User: The target is a GrpB family protein from Actinomycetes.

Target sequence: MPFPDEVRPVAAVDYRPEWPGEFERLSEQLRGALGDLPVAIDHVGSTSVPGLPAKDCIDMQVRVRSIDETRDGALFAAIGFRCRPEPWNHVEVPGGIRCRKLVFAPPIGARPCNVHLRVGAGPNARYALLFRDYL

Starting antibody Fv, numbered sequentially along each chain: VH: EVQLLESGGGLVQPGGSLRLSCAASGFTVSNYRMSWVRQAPGKGLELVSDINTPLFNGATYYSDSVKDRFTISRDDSKNTLYLQMNSLRAEDTAVYYCTVSRLFYYAYWGQGTLVTVSS VL: DIQLTQSPSSLSASVGDRVTITCRASQSVDLEGFLKPHWYQQKPGKAPKLLIYRADNLQSGVPSRFSGSGSGTDFTLTISSLQPEDFATYYCQHMDLTPATFGGGTKVEIK

Folding the sequences together gives this model.
Amino acid sequence: MPFPDEVRPVAAVDYRPEWPGEFERLSEQLRGALGDLPVAIDHVGSTSVPGLPAKDCIDMQVRVRSIDETRDGALFAAIGFRCRPEPWNHVEVPGGIRCRKLVFAPPIGARPCNVHLRVGAGPNARYALLFRDYL
Amino acid sequence: EVQLLESGGGLVQPGGSLRLSCAASGFTVSNYRMSWVRQAPGKGLELVSDINTPLFNGATYYSDSVKDRFTISRDDSKNTLYLQMNSLRAEDTAVYYCTVSRLFYYAYWGQGTLVTVSS
Amino acid sequence: DIQLTQSPSSLSASVGDRVTITCRASQSVDLEGFLKPHWYQQKPGKAPKLLIYRADNLQSGVPSRFSGSGSGTDFTLTISSLQPEDFATYYCQHMDLTPATFGGGTKVEIK
Repeated sequence: MPFPDEVRPVAAVDYRPEWPGEFERLSEQLRGALGDLPVAIDHVGSTSVPGLPAKDCIDMQVRVRSIDETRDGALFAAIGFRCRPEPWNHVEVPGGIRCRKLVFAPPIGARPCNVHLRVGAGPNARYALLFRDYL
Repeated sequence: EVQLLESGGGLVQPGGSLRLSCAASGFTVSNYRMSWVRQAPGKGLELVSDINTPLFNGATYYSDSVKDRFTISRDDSKNTLYLQMNSLRAEDTAVYYCTVSRLFYYAYWGQGTLVTVSS
Repeated sequence: DIQLTQSPSSLSASVGDRVTITCRASQSVDLEGFLKPHWYQQKPGKAPKLLIYRADNLQSGVPSRFSGSGSGTDFTLTISSLQPEDFATYYCQHMDLTPATFGGGTKVEIK
């Protein structure tokens, strides 16, 4: 469910060549705010696939050693991100393996993006990268 | 290696203006929350102003003592932070430090530039 | 805004002494460990130098005689055996999305 400031027409647009550059800038700013906590920050989802129509919302994956290192996501709230509260945002079941995750909306007024917090060694983080690379 | 080099300090009369610069290397200024912190002679540290990144809406802060007289900005093409200081007062006399925040602490500091406001 | 009160404002000590400096926040800053105050050392004519971040994490290159502790509103910096190079002014600092605040400083002088 989007937050009130995120309510926009839900429509895919043609691929925008700017999306990789926008990801890189968002990623560096997020890494600056989080310090050395992320193992990696990845561009994922439809905006990460050249030529693919997508919603104009940058999906990012932050890989960490454990979600506990983020105090169950409280670090993201402390820097101004908003945890999406719906239960379907807190778990993934890739290949039948239940994996915990968290999803965050950016601060109000920021460039539309979603931050997926995943354990870097988890199958859900690996699956997101493999799916991007085969599309 | 991170480096911050302040410049633009000097002697100025009350009511005058100065522009401080902080040239950065080893990182991109628009990707980090950056601040000006000052220290009057014999006194403690005081936050003057800060500016956040575009991810955080470029939000700016000014202490009450400088609000409406000072303007923080950055120029991404020059990788430089600025502080425009107008309507200077004697109590603005201080060493001004440029700093970079990392997870709510000031990780890197410049050497400081002295501003003296005196008739 | 959070206000930070350091005590003492100054102290005199001898080399080898154990020194403890206190920082008290006007309200709790212990939100899951991320907002705990930080400590800086400043020598005359020099920029402040980070010693400890988030109350008890020693910055790289800082001697192990420095340590920090605390939670809630009360935080301490301890120097276990004071050395000649430790005579300086020490500041605590807090920051979140709101403006950073500094304690008033504690000057550590030679007795």

All structures and binding effects here are computed, and none of these binders has been made or tested.

What does H:N31Q do, in the heavy chain's CDR-H1?

Expert: It is predicted to diminish binding. H:N31 rests against the target's helical E28 and Q29 (target residues carry no prefix). Glutamine keeps the amide but adds a methylene, so the extra reach may be unwelcome, though its position cannot be modelled reliably.

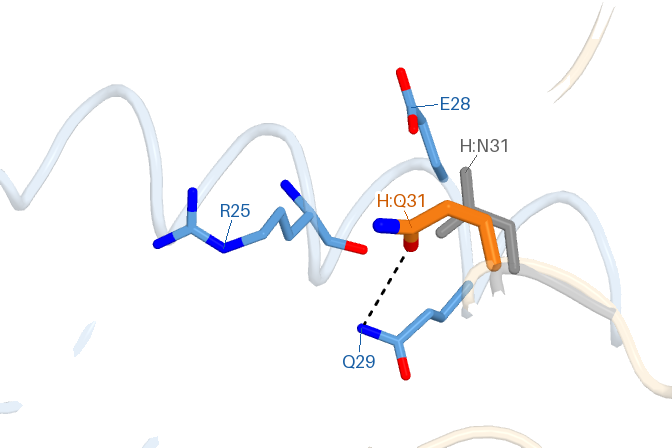
H:N31Q near target R25, E28 and Q29, with the old side chain gray, the new one orange and the target's residues blue. Dashes in these pictures mark polar contacts in a single prediction; the text counts only contacts that most of the models share.

User: What about H:L55W together with H:R102K?

Expert: The calculation disfavors the pair. H:L55, in CDR-H2, makes a backbone hydrogen bond to Q29 and nestles against Q29, L30 and F81, while H:R102, in CDR-H3, lies against G35. Neither replacement has a dependable placement. Tryptophan could be too bulky for the leucine's site, but the two effects cannot be separated.

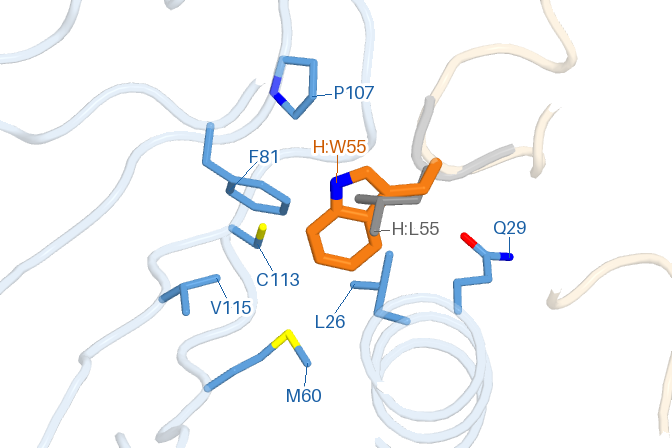
H:L55W with target residues including L26, Q29, F81 and P107.

User: How does H:F104S fare in CDR-H3?

Expert: This variant is predicted to bind more weakly. H:F104 covers A78 and I79, a nonpolar patch on a target helix. The serine's location is uncertain, but such a small polar side chain probably cannot bury that surface.

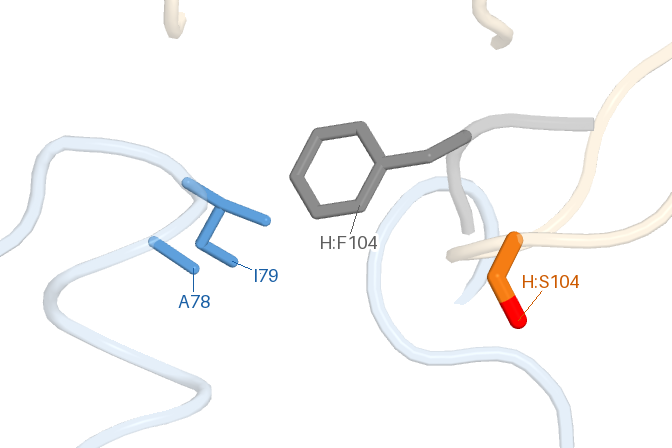
H:F104S beside target A78 and I79.

User: And L:K36F, in the light chain's CDR-L1?

Expert: It is predicted to boost binding and becomes the running best. Neither lysine nor phenylalanine keeps a steady contact with the target in this comparison, so the contacts do not explain the gain. Removing a positive charge or supporting the loop's shape are possibilities.

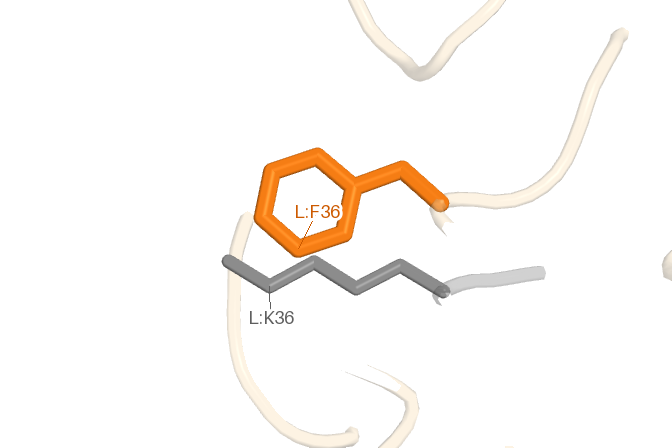
L:K36F, with no target residue close enough to be drawn.

User: With L:F36 in place, what happens with H:Y32Q and L:L97F?

Expert: Together they are predicted to diminish binding sharply. H:Y32 lies over G32, where the lack of a side chain lets a ring approach the helix closely. L:L97, in CDR-L3, contacts I79 and G80. The model leaves both new residues unsettled, so losing one ring and crowding in another are both plausible causes.

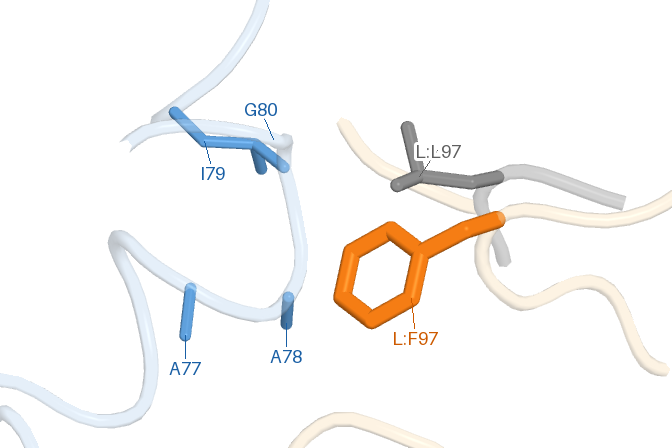
L:L97F laid onto the earlier design's pose, with target A77, A78, I79 and G80.

User: What comes of H:S30E plus H:S101Y?

Expert: Predicted binding is about the same, and the running best stays. H:E30 only grazes Q29, as the serine does. H:Y101 extends the serine's faint contact with G32 to A33 and I79. Elsewhere, H:F104 picks up L75 and L:L97 picks up A78, yet the added contacts bring no net benefit.

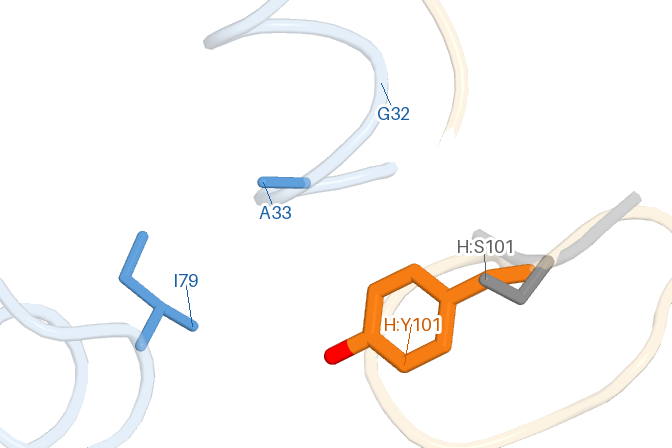
H:S101Y near target G32, A33 and I79.

User: Suppose H:L55W is paired with H:L103F?

Expert: That variant is predicted to bind much more weakly. Both leucines occupy hydrophobic sites, H:L55 against L30 and F81 and H:L103 against L34 and L75. Neither aromatic replacement can be positioned with confidence. These sites may suit a compact branched side chain better than a ring, although neither change is isolated.

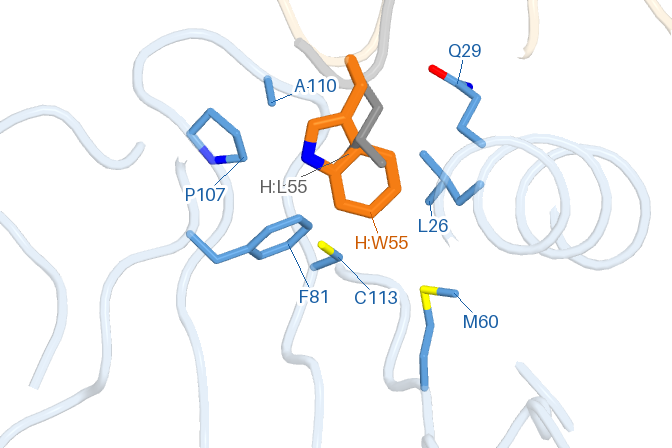
H:L55W with target residues including L26, Q29, F81, P107 and A110.

User: What is the effect of H:N57G in CDR-H2?

Expert: It is disfavored by the calculation. H:N57 hydrogen-bonds to the backbone of I108 and A110 and leans on G109. Glycine keeps no lasting contact, and L:F34 also loses its contact with L37. An amide is a good partner for a loop's exposed backbone, so losing those bonds likely explains the decline.

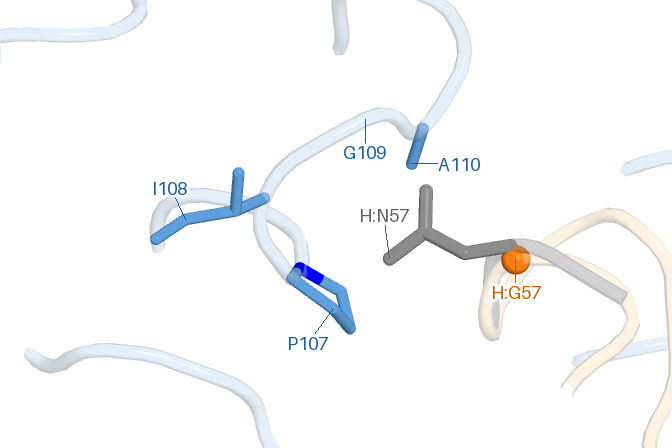
H:N57G beside target P107, I108, G109 and A110.

User: And H:P54H, in the same loop?

Expert: A large drop in binding is predicted. H:P54 only brushes Q29, and no trustworthy arrangement emerges for histidine. So little contact hardly explains the drop. Proline restricts the backbone, and it may hold the loop in the shape that presents H:L55, H:F56 and H:N57.

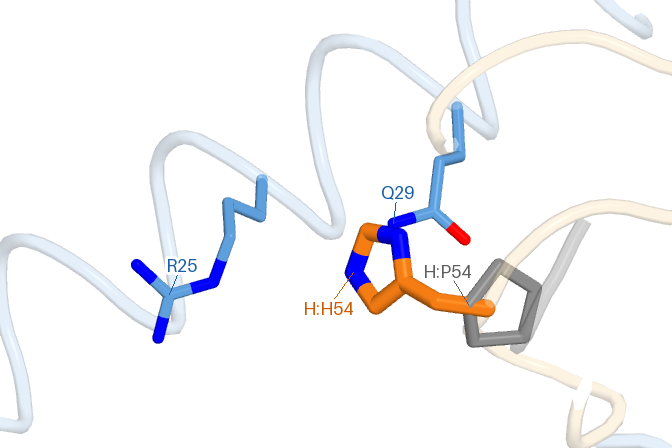
H:P54H laid onto the earlier design's pose, near target R25 and Q29.

User: What does L:L97V do?

Expert: It is predicted to diminish binding. Leucine reaches both I79 and G80, while the shorter valine keeps only I79. H:N31 gains a hydrogen bond to E28, but that apparently does not make up for the lost reach.

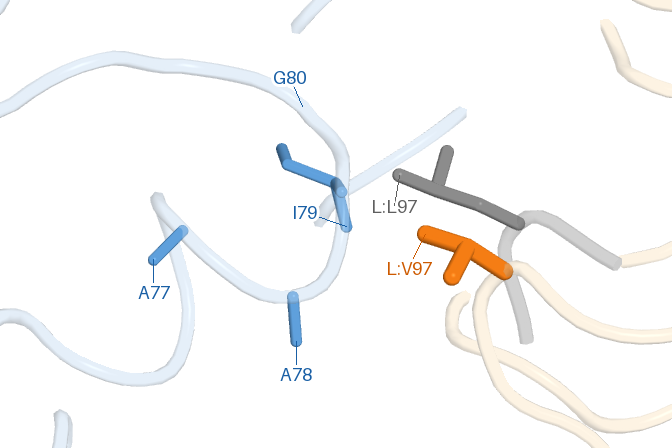
L:L97V with target A77, A78, I79 and G80.

User: How about L:L97F alone?

Expert: This too is predicted to bind more weakly. The leucine's fit against I79 and G80 gives way to a poorly defined placement. With valine also disfavored, the site seems to select for shape as well as hydrophobicity. The loss is smaller than when H:Y32Q accompanies this change, suggesting that replacing the tyrosine has its own cost.

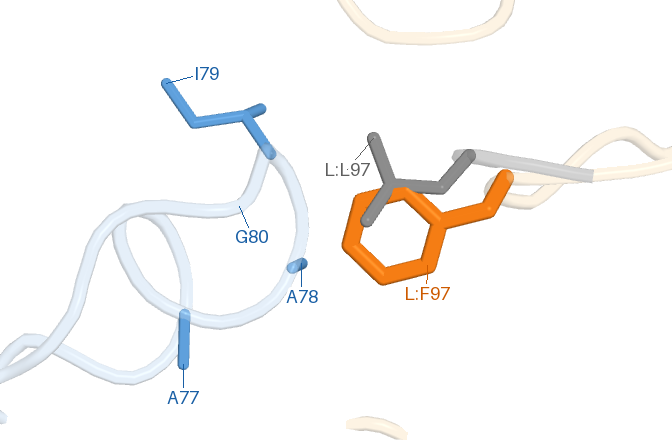
L:L97F with target A77, A78, I79 and G80.

User: What happens when H:R102K is combined with L:D96K?

Expert: The pair is predicted to boost binding greatly and becomes the running best. H:R102 lies against G35, whereas H:K102 just skims G32, and position L:96 has no steady target contact before or after. Elsewhere, H:L103 gains a backbone-to-backbone hydrogen bond with A33, L:Y53 hydrogen-bonds to D36, and L:L31 meets R71. L:E32 stops leaning on R71, and L:F34 leaves T70.

The benefit may come from this resettling of the interface. Neither change can take the credit alone, and H:R102K also appears in the disfavored pair with H:L55W.

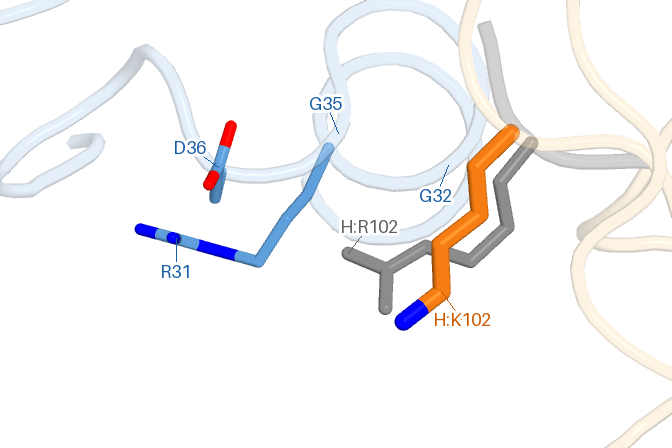
H:R102K near target R31, G32, G35 and D36.

User: Building on that, what about H:T53L in CDR-H2?

Expert: The calculation strongly disfavors it. H:T53 both touches Q29 and hydrogen-bonds to it. Leucine keeps the touch but has no hydroxyl for the bond, and H:F56 gains a contact with G80. Leaving the glutamine without that polar partner may be costly in this setting.

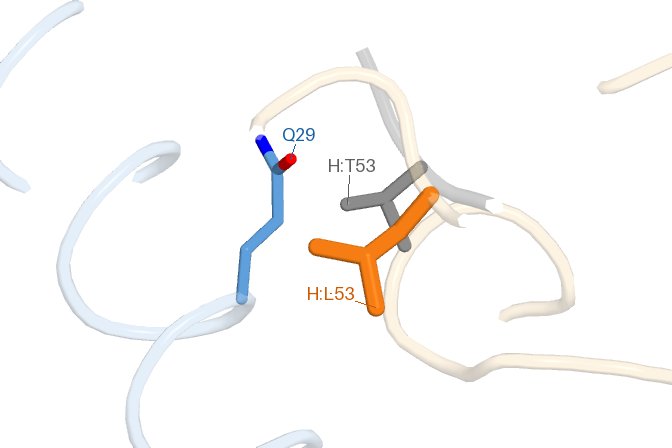
H:T53L beside target Q29.

User: What if H:S30R, H:N31Q, H:T53N and H:L55R come together?

Expert: The variant is predicted to bind far more weakly. H:S30 grazes Q29, H:N31 hydrogen-bonds to E28, H:T53 and H:L55 hydrogen-bond to Q29, and H:L55 also contacts L30 and F81. None of the replacements is reliably located. Putting a charged arginine at the leucine's hydrophobic site is a plausible problem, but the blame cannot be assigned.

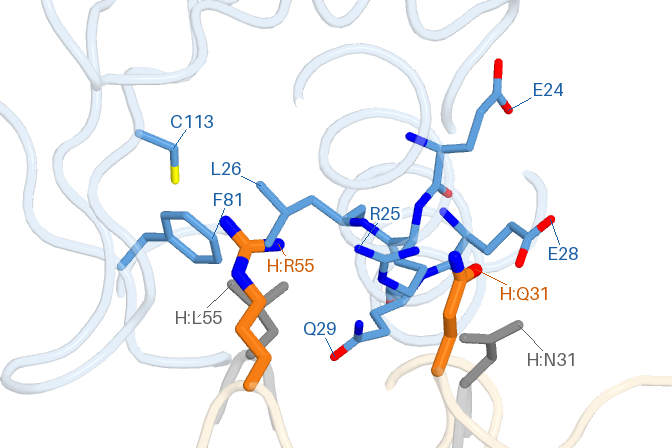
H:L55R and H:N31Q laid onto the earlier design's pose, with target residues including R25, E28, Q29 and F81.

User: And H:T53L with H:G58S, H:F104L and L:Q59E?

Expert: This combination is predicted to bind more tightly and becomes the running best. H:L53 again touches Q29 without the hydrogen bond. H:L104 retains the phenylalanine's contacts with A78 and I79, suggesting that a ring is unnecessary there. Positions H:58 and L:59 make no steady target contact before or after.

L:L97 gains a backbone-to-backbone hydrogen bond with A78, H:N57 settles against A110, and H:F56 trades A33 for G80. L:L31 loses its contact with R71, and L:E32 its backbone hydrogen bond to that residue. Since H:T53L alone is strongly disfavored, its effect seems to depend on the accompanying changes or be outweighed by them. Which one matters is unresolved.

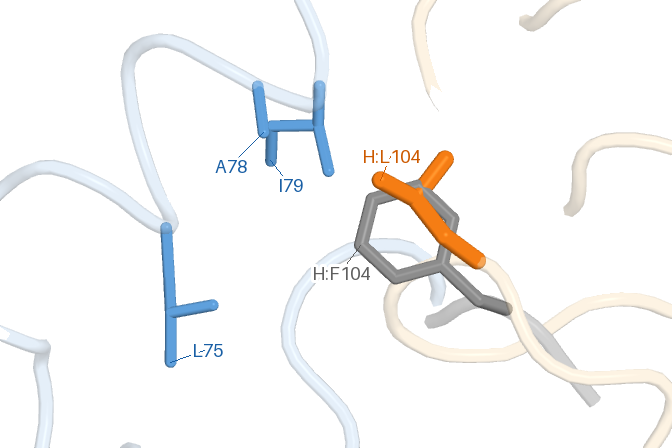
H:F104L with target L75, A78 and I79.

User: From there, what do H:N31G, H:Y32Q, H:L103N and L:F36Q do?

Expert: They are predicted to diminish binding severely. H:N31 contacts E28 and Q29, H:Y32 covers G32, and L:F36 now rests on R71. H:L103 sits against L34, L37 and L75 while its backbone bonds to A33. The new arrangement is uncertain at all these positions. Smaller or more polar residues probably give up packing, though no single change can be blamed.

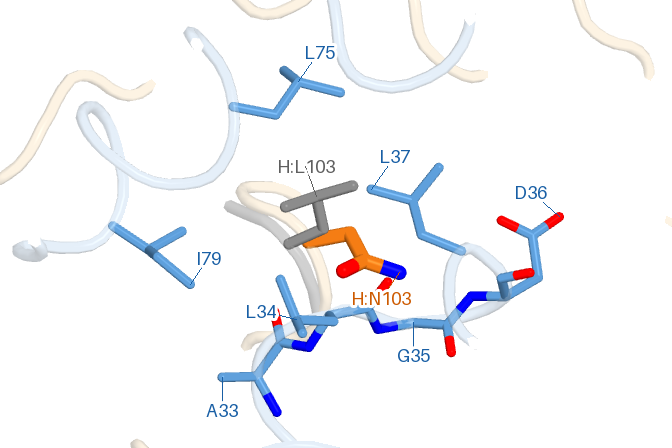
H:L103N laid onto the earlier design's pose, with target residues including A33, L34, L37 and L75.

User: Which design comes out best overall?

Expert: The one carrying H:T53L, H:G58S, H:R102K, H:F104L, L:K36F, L:Q59E and L:D96K. It is predicted to bind much more tightly than the start, and its interface is modelled with confidence.

Its sequence: VH: EVQLLESGGGLVQPGGSLRLSCAASGFTVSNYRMSWVRQAPGKGLELVSDINLPLFNSATYYSDSVKDRFTISRDDSKNTLYLQMNSLRAEDTAVYYCTVSKLLYYAYWGQGTLVTVSS VL: DIQLTQSPSSLSASVGDRVTITCRASQSVDLEGFLFPHWYQQKPGKAPKLLIYRADNLESGVPSRFSGSGSGTDFTLTISSLQPEDFATYYCQHMKLTPATFGGGTKVEIK

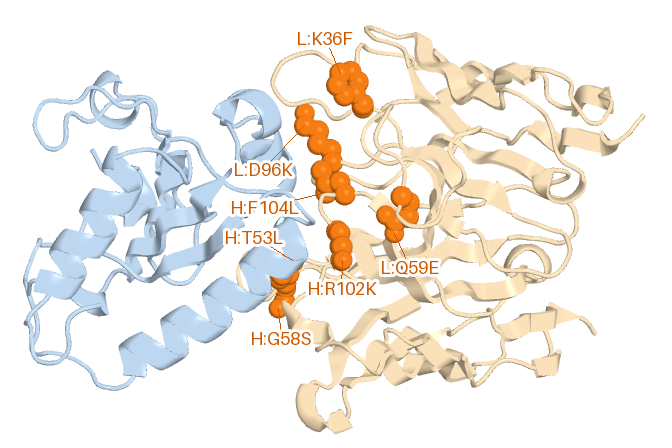
The whole final complex, with the target pale blue, the binder pale orange and side chains that differ from the start as orange spheres.

User: What does this target want from a binder?

Expert: The predictions favor well-fitted hydrophobic side chains across its two contacted helices. Leucines do much of this: H:L55 at L30 and F81, H:L103 at L34, L37 and L75, and L:L97 at I79 and G80. Position H:104 takes leucine or phenylalanine over A78 and I79. Rings serve at H:Y32 over G32 and at H:F56 between I79, F81 and P107.

Among polar contacts, the calculation favors H:N57 bonding to the backbone of I108 and A110, and H:N31 beside E28 and Q29. The best model also has backbone hydrogen bonds from H:L55 to Q29, H:L103 to A33 and L:L97 to A78. The target's D36 takes a hydrogen bond from L:Y53 and a salt bridge from L:R54, though neither is varied. L:F36 and the pairing of H:K102 with L:K96 are favored despite little direct contact when introduced.

The predictions argue against serine at H:104, glycine at H:57, histidine in place of H:P54, and valine or phenylalanine at L:97. Variants with bulky or polar replacements for H:L55 or H:L103 also fare poorly, though always alongside other changes. At H:53 they favor keeping threonine's hydrogen bond to Q29, unless leucine comes with the accompanying changes found in the best design.